# A nanobody against a YwbE family protein, mutation by mutation

## The starting design

The starting design is a 120-residue nanobody (VHH) set against a YwbE family protein, of which the sequence here may be a single domain. All structures are computed, and every verdict on binding comes from a prediction about the interface, not from a measurement. Residues are numbered sequentially along each chain, without an antibody numbering scheme.

Target sequence: MSLEARAGTEPKRSGTEAEAIGSRRSMDGKNRKDIKPGMKVEIILKRDQKTGKLTEGVVKEILTNSSFHPHGIKVRLADGQVGRVARIVG

Starting nanobody: QVQLQESGGGLVQAGGSLRLSCAASGSTFGELIMGWYRQAPGKQRELVAHSLDDGNLYYADSVKGRFTISRDNAKNTVYLQMNSLKPEDTAVYYCNAEEDGEDGRDELYWGQGTQVTVSS

A model of the two together, with the target as the first chain:
């Protein structure tokens, strides 16, 4: 279980705009170094690329060798599904 | 399995233009993600542009508005039109192709590279 800040206590808009942009870069799943087996992620399956539908799961295996991919790092989830990370669930 | 051959590099003055080409063989071209990377001396290789398999294009911020990637599926060729060139664009440019491997892994293929030198 990840440590959570009690998120409901602070507005997200002011100080978090710059923070959210920085966090989005590190949490957008495009950099291989930010993804490890065991992490909870949302991926886009190949069949969902047109809709952008997200599928949640736990990373089992990293399938992209490059350090960066503009569509997101490809992973295999613990349940066997394969897709590119759109968001790391913190 | 995929063979890539770049051409079109050379020496050009700042503000000038070059068009790089990359001919691909050995696979179904339309299913490939085609891209251009570059590497300047002492720097890591960086992505410049991708022509993605869904038809979307990606550009690094440093080249947006100046570089255009395009593809001609009939000729199995991807192009990089480089306009308003700057000395900072000096690098070896590599063509890249990506396809899904049988195990789901991203399979990458690289050309030999073509030198682009932009003089001030």
């Amino acid at each position: 279980m990840s440590l959570e800040a009690r998120a409901g206590t602070e507005p997200k808009r002011s100080g978090t705009e710059a923070e959210a942009i920085g966090s989005r870069r590190s949490m957008d799943g495009k950099n291989r170094k930010d993804i490890k087996p065991g992490m909870k992620v949302e991926i886009i399956l190949k069949r969902d690329q047109k809709t952008g539908k997200l599928t949640e799961g736990v990373v089992k295996e990293i399938l992209t060798n490059s350090s960066f991919h503009p569509h997101g790092i490809k992973v295999r989830l613990a349940d066997g599904q394969v897709g590119r990370v759109a968001r790391i669930v913190g | 399995q995929v063979q890539l051959q770049e051409s079109g590099g050379g020496l050009v003055q700042a503000g000038g233009s070059l068009r790089l080409s990359c001919a691909a063989s050995g696979s179904t071209f339309g299913e490939l993600i085609m891209g251009w990377y570059r590497q300047a001396p002492g720097k890591q290789r960086e992505l410049v542009a991708h022509s993605l398999d869904d038809g979307n294009l990606y550009y690094a911020d440093s080249v947006k508005g100046r570089f255009t990637i395009s593809r001609d599926n009939a000729k199995n060729t991807v192009y990089l039109q480089m306009n308003s060139l700057k000395p900072e664009d000096t690098a070896v440019y590599y063509c890249n192709a990506e396809e899904d491997g049988e195990d789901g892994r991203d399979e990458l293929y690289w050309g030999q590279g073509t030198q682009v030198t932009v003089s001030s």

The nanobody sits on two neighbouring surfaces. Its framework residue L47 and CDR2 residue Y58 rest against F68 and P70 in a target loop, while its H50 meets P70 and its L52 meets H71. CDR3 addresses a largely basic patch. There the binder's E98 hydrogen-bonds to the target's H69 and pairs with R84, and the binder's D100 forms salt bridges with K46 and K74.

Further along CDR3, the backbones of D103 and G104 hydrogen-bond to the target's R76 and K74 respectively, and R105 lies against the target's L63. The binder's D106 pairs with the target's K74 and R84, bonds backbone to backbone with L63, and both touches and hydrogen-bonds to T64.

Each round mutates the baseline, meaning the best design so far.

## Round 1: G104R

G104R puts a long, positive side chain on the CDR3 glycine whose backbone bonds to the target's K74. Predicted affinity is severely compromised, and the baseline stands.

The variant cannot be placed reliably on the target. Arginine may be too bulky here, may be repelled by the basic patch, or may disfavor a backbone shape that glycine adopts easily.

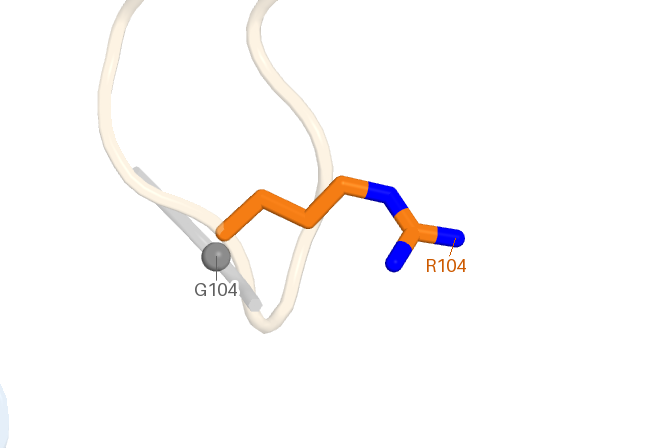
Close-up of G104R, with no target residue near enough to be drawn; in the close-ups the old side chain is gray, the new one orange and target residues blue. Throughout, dashed lines are the polar contacts of just the one model drawn; the text counts only contacts that most of the models share.

## Round 2: E98V and D100P

Both mutations replace CDR3 acids: E98 engages the target's H69 and R84, and D100 its K46 and K74. Introducing the pair sharply lowers predicted affinity, so neither is kept.

No dependable binding mode emerges. Valine and proline cannot form salt bridges, and proline also constrains the backbone. Lost charge complementarity is a likely cause, though the blame cannot be divided.

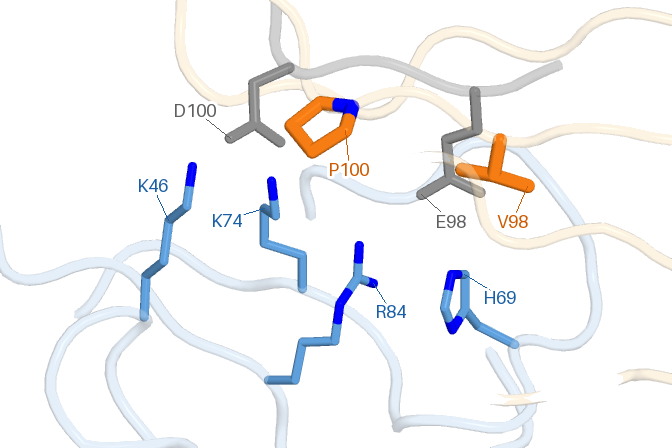
E98V and D100P with the target's K46, H69, K74 and R84.

## Round 3: L52I and L57T

In CDR2, L52 leans on the target's H71, while L57 has no lasting contact. With L52I and L57T introduced, computed affinity holds about steady, and the baseline is unchanged.

I52 still meets H71, T57 only grazes it, and the binder's E98 now also lies against the target's H69. Isoleucine appears able to supply much the same nonpolar surface as leucine.

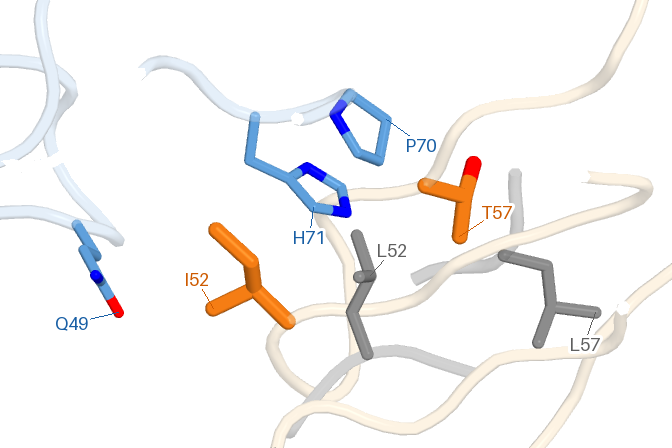
L52I and L57T with the target's Q49, P70 and H71.

## Round 4: L52F and Y58I

L52F enlarges the residue beside the target's H71, and Y58I replaces the ring that covers its F68 and P70. Predicted binding deteriorates against the baseline, and both are dropped.

The model does not settle on a position for this variant. Isoleucine may cover F68 and P70 less well than a flat ring, or phenylalanine may crowd H71.

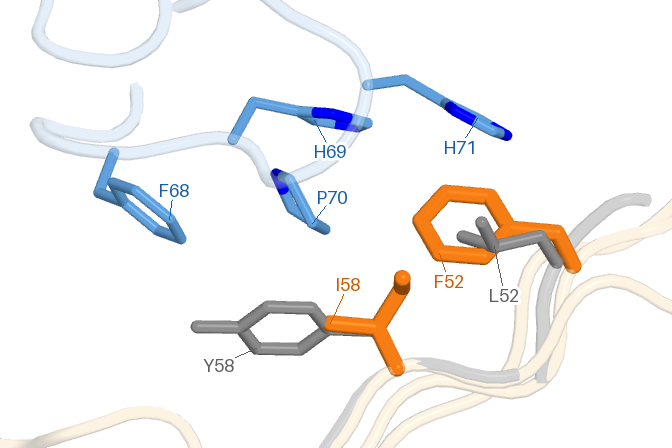
Y58I and L52F, laid onto the earlier design's pose, with the target's F68, H69, P70 and H71.

## Round 5: D106N and L108V

The binder's D106 bridges the target's K74 and R84 and contacts L63 and T64, whereas L108 just brushes the target's S66. Under D106N and L108V, modelled affinity moves downward, leaving the baseline in place.

The variant's placement is uncertain. Asparagine keeps the shape of aspartate but not its charge, making lost salt bridges the natural suspect, although L108V may contribute.

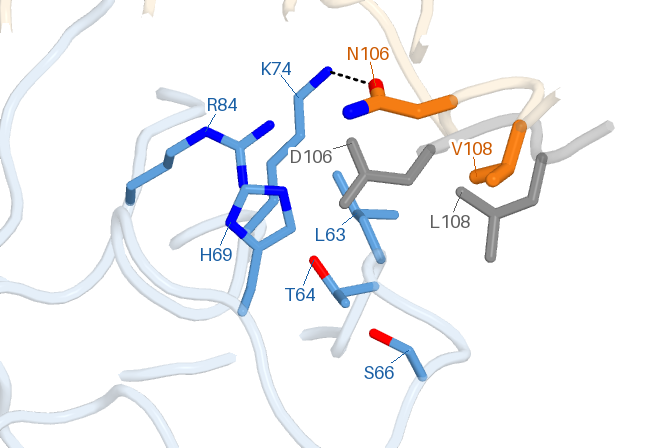
D106N and L108V with the target's L63, T64, S66, H69, K74 and R84.

## Round 6: D54N and G104I

D54 in CDR2 skims the target's Q49 and H71, and the backbone of G104 bonds to its K74. With D54N and G104I, predicted affinity is compromised, and the pair is set aside.

Again there is no trustworthy model of the complex. Isoleucine is uncharged, so if position 104 is responsible, bulk or backbone shape would explain both this round and the first better than repulsion alone.

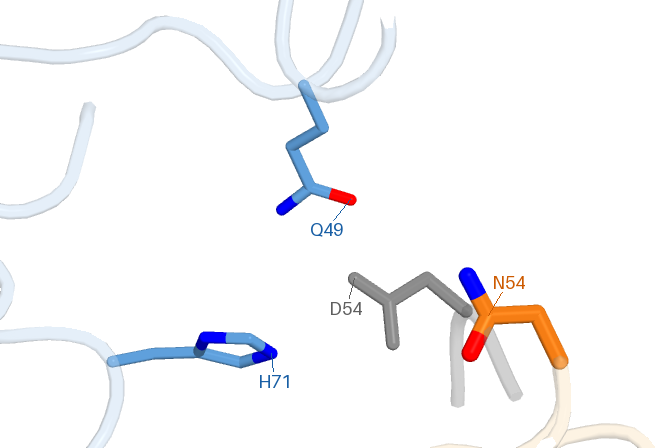
D54N, laid onto the earlier design's pose, with the target's Q49 and H71.

## Round 7: L52I and D100E

L52I reshapes the binder's contact with the target's H71, and D100E lengthens the acid paired with its K46 and K74. Introducing them raises predicted affinity, and this design becomes the baseline.

The nanobody shifts. E100 keeps both lysine partners, and I52 touches the target's Q49 as well as H71. The binder's H50 now lies against H71 and hydrogen-bonds to it, and its N56 bonds to the backbone of Q49. In exchange, D106 loses its links to the target's L63 and T64.

The longer acid may let CDR2 settle closer without breaking the salt bridges. L52I brought no clear gain alongside L57T, but neither mutation is tested alone, so the credit belongs to the pair.

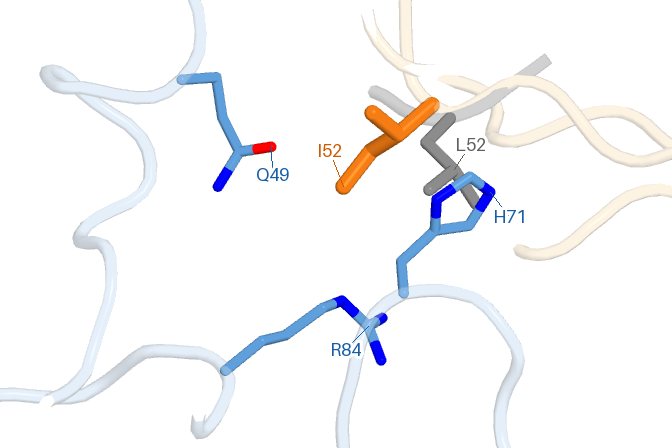
L52I, with the old binder laid onto the new pose, beside the target's Q49, H71 and R84.

## Round 8: D103G

D103G removes the side chain from a CDR3 residue whose backbone bonds to the target's R76. With it introduced, computed affinity falls, and D103 stays.

The backbone bond survives, so the contacts do not explain the loss. The aspartate may offer general attraction to the basic patch or help shape the loop.

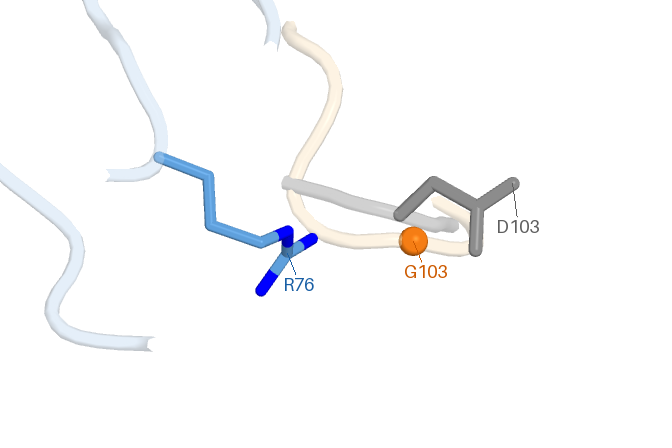
D103G with the target's R76.

## Round 9: D54I and D103V

These mutations turn two binder acids into branched hydrocarbons. D54 has no persistent contact in this baseline, and D103 holds the backbone bond to the target's R76. Predicted binding deteriorates greatly, and neither is retained.

No reliable complex is obtained. The result fits a preference for aspartate at 103, but D54I removes further negative charge and may share responsibility.

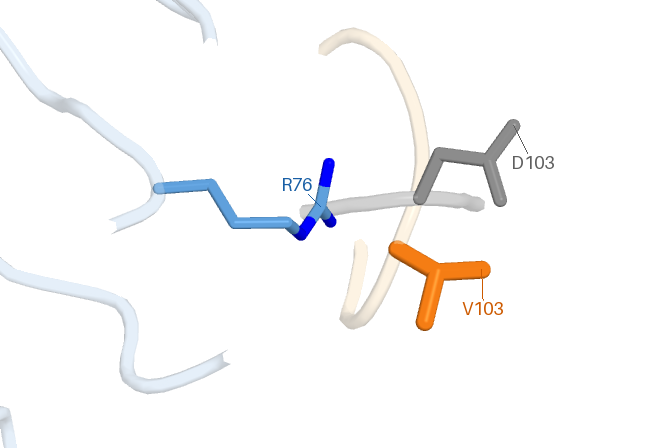
D103V, laid onto the earlier design's pose, with the target's R76.

## Round 10: I52S and G104Q

The binder's I52 rests on the target's Q49 and H71, and its G104 bonds through the backbone to K74. Under I52S and G104Q, modelled affinity moves far downward, and the baseline remains.

The variant finds no convincing seat. Serine gives up nonpolar surface while glutamine adds a side chain where there was none, and either could be damaging.

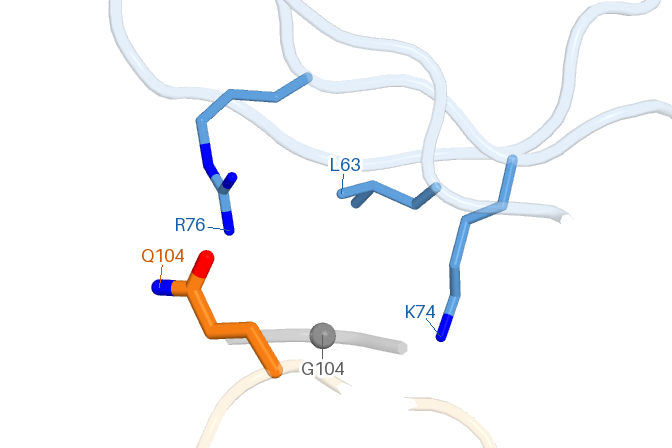
G104Q, laid onto the earlier design's pose, with the target's L63, K74 and R76.

## Round 11: T28I and D53T

T28 in CDR1 has no regular partner, and D53 in CDR2 lightly touches the target's Q49 and K50. After T28I and D53T, predicted affinity is essentially unaltered, so the baseline is kept.

I28 remains out of contact, T53 grazes Q49, and the backbone of the binder's I52 gains a hydrogen bond to the target's H71. Both mutated positions seem peripheral enough to tolerate these changes.

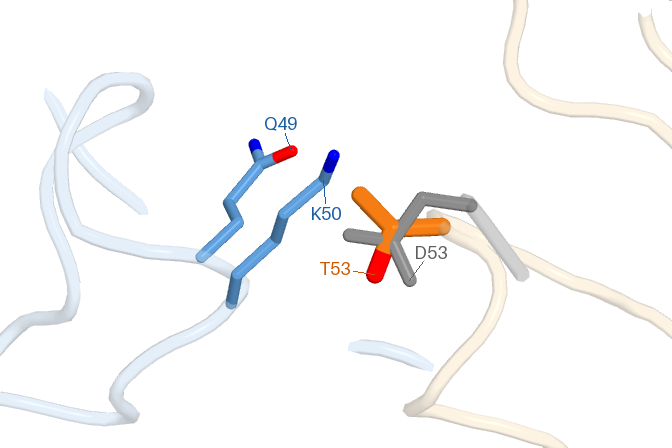
D53T with the target's Q49 and K50.

## Round 12: G30S and E102P

Neither G30 in CDR1 nor E102 in CDR3 makes sustained contact with the target. Introducing G30S and E102P raises computed affinity, and both enter the baseline.

The new residues make no lasting contact either, but the binder's E31 gains a salt bridge with the target's K46. Replacing glycine and adding proline both narrow the shapes a loop can take, which may position neighbouring residues better. Their separate effects are unknown.

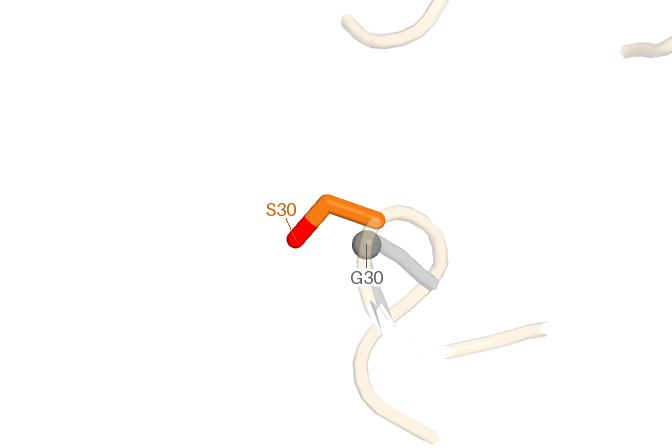
G30S, with no target residue near enough to be drawn.

## Round 13: E100D and R105Y

In this baseline, the binder's E100 pairs with the target's K74. Its R105 forms a salt bridge with the target's E61, hydrogen-bonds to N65 and the backbones of I62 and L63, and lies along L63. With E100D and R105Y introduced, predicted affinity falls, and both are discarded.

D100 reaches K46 and K74, and the binder's D106 regains hydrogen bonds to L63 and T64. Y105 touches E61 and L63 and hydrogen-bonds to E61, but lacks the salt bridge and arginine's other hydrogen bonds. That loss plausibly outweighs the gains, though the shorter acid at 100 may also matter.

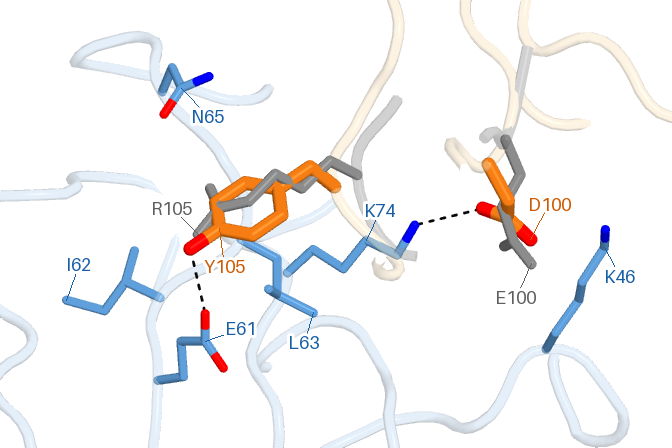
R105Y and E100D with the target's K46, E61, I62, L63, N65 and K74.

## Round 14: N56G

N56G removes the CDR2 side chain that hydrogen-bonds to the backbone of the target's Q49. Predicted binding holds about level with the baseline, which retains N56.

G56 loses that bond and makes only glancing contact with the target's H71. The bond is probably worth little, as often happens when water can take a partner's place.

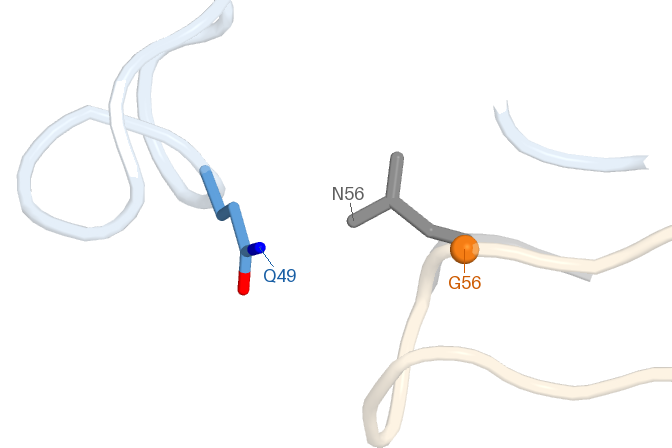
N56G with the target's Q49.

## Round 15: I33V and D106V

I33 in CDR1 brushes the target's H71 and R84, while D106 in CDR3 forms salt bridges with its K74 and R84. Under I33V and D106V, modelled affinity moves steeply downward, and the pair is rejected.

The nanobody shifts, with V33 grazing the target's H69 and R84. V106 touches K74 and bonds backbone to backbone with L63, but cannot form salt bridges. The binder's I52 gains contact with R84, while Y58 leaves F68, G104 loses its bond to K74, and R105 loses its bond to I62. Together with round 5, this suggests that position 106 needs its charge, although both rounds include a second mutation.

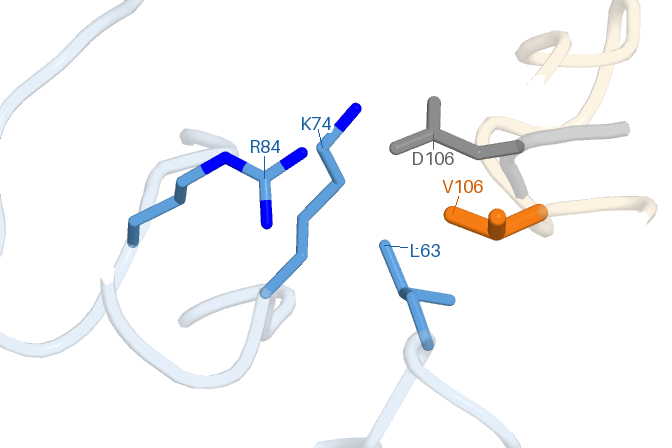
D106V with the target's L63, K74 and R84.

## Round 16: D103L

D103L places a nonpolar side chain on the binder residue whose backbone bonds to the target's R76. Predicted affinity is compromised, and the aspartate is kept.

As with glycine, the backbone bond persists. Smaller and larger replacements both fare worse on their own, which points toward aspartate's charge or its influence on the loop more than its size.

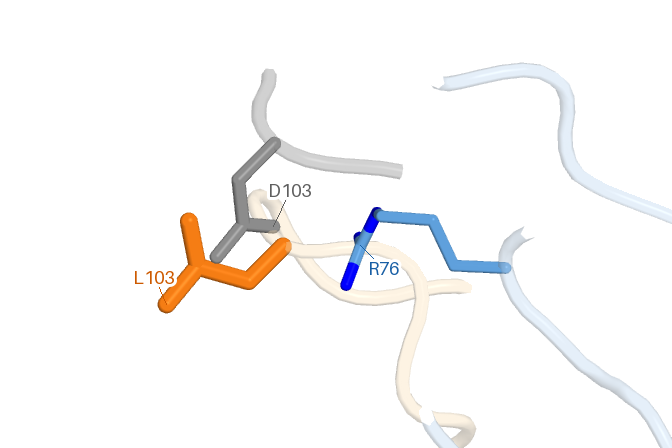
D103L with the target's R76.

## Round 17: L108P

L108, late in CDR3, has no stable contact with the target in this baseline. Introducing L108P raises computed affinity, and the mutation is carried forward.

P108 makes no stable contact either, and the binder's E98 loses its salt bridge with the target's R84. The contacts therefore do not account for the gain. Proline may steady the base of the loop in a shape suited to the target.

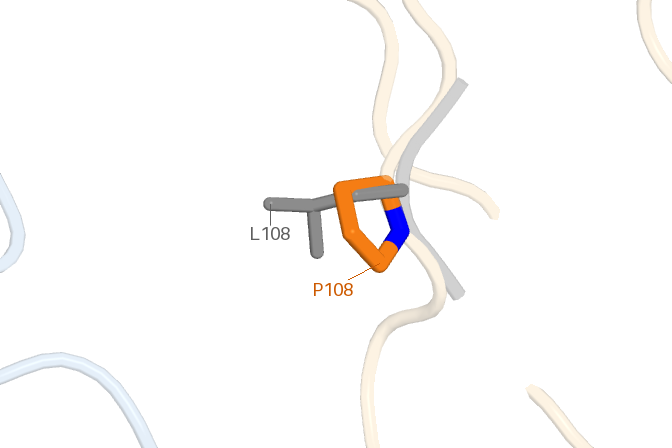
L108P, with no target residue near enough to be drawn.

## Round 18: Y58N

Y58N exchanges the CDR2 ring covering the target's F68 and P70 for a small amide. With it introduced, predicted affinity falls, so tyrosine stays.

The nanobody shifts, and N58 touches P70 and hydrogen-bonds to its backbone but does not reach F68. The binder's D106 recovers bonds to the target's L63 and T64 while losing its salt bridge with K74, and R105 loses its bond to L63. New hydrogen bonds apparently cannot replace a broad aromatic contact, a reading that also fits round 4.

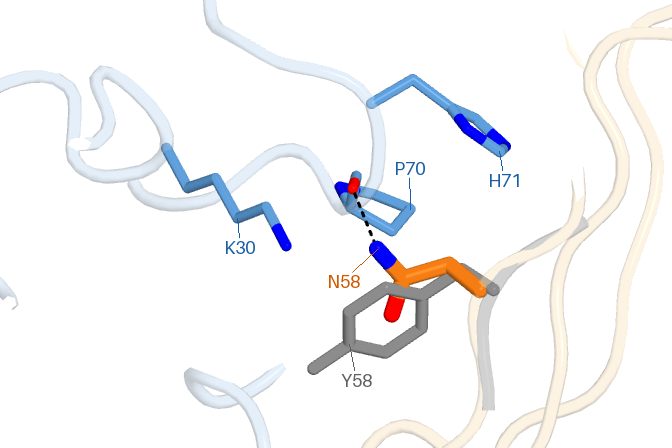
Y58N, with the old binder laid onto the new pose, beside the target's K30, P70 and H71.

## Round 19: I52T and G104P

I52T makes the binder's contact with the target's Q49 and H71 smaller and more polar, and G104P constrains the backbone that bonds to its K74. Predicted binding deteriorates drastically, and neither mutation is kept.

The complex cannot be modelled with confidence. Proline permits few of glycine's conformations and may distort the loop, while threonine may cover H71 less well.

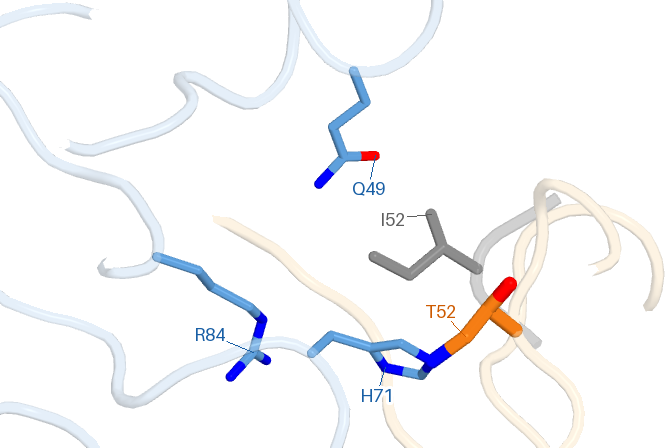
I52T with the target's Q49, H71 and R84.

## The resulting design

The best design comes from round 17 and carries G30S, L52I, D100E, E102P and L108P. Its interface is modelled with confidence and its predicted binding is far better than at the start, though whether it really binds is unknown.

Final nanobody: QVQLQESGGGLVQAGGSLRLSCAASGSTFSELIMGWYRQAPGKQRELVAHSIDDGNLYYADSVKGRFTISRDNAKNTVYLQMNSLKPEDTAVYYCNAEEEGPDGRDEPYWGQGTQVTVSS

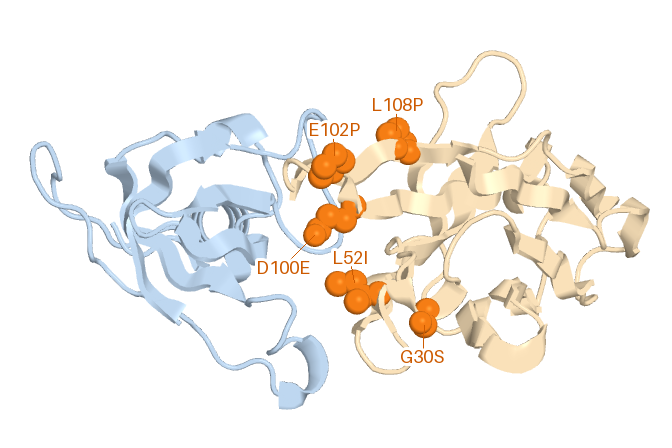
The whole final complex, with the target pale blue, the binder pale orange and side chains that differ from the start as orange spheres.

## What this target wants from a binder

At the target's F68, P70 and H71, the predictions favor nonpolar and aromatic cover. The binder supplies L47, H50, an aliphatic residue at 52 and the ring of Y58. Smaller replacements at 58 fare worse, as do variants with serine, threonine or phenylalanine at 52, although those all carry a second mutation.

Around the target's K46, K74, R76 and R84, the predictions favor acids. The binder's E31 pairs with K46, E100 with K74, and D106 with K74 and R84, while E98 engages the nearby H69. Aspartate is preferred at 103 even though its bond to R76 runs through the backbone. The favored positive residue is R105, which reaches the target's E61 and the backbone of I62 and L63.

Loop shape appears to matter as well. The predictions favor glycine at binder position 104, since every variant replacing it fares worse, but accept proline at 102 and reward it at 108, neither of which holds a steady target contact. Positions 28, 53, 56 and 57 tolerate the changes tried. The changes to avoid are a side chain at 104, neutralizing the CDR3 acids that face the target, and trading the ring at 58 for a small polar group.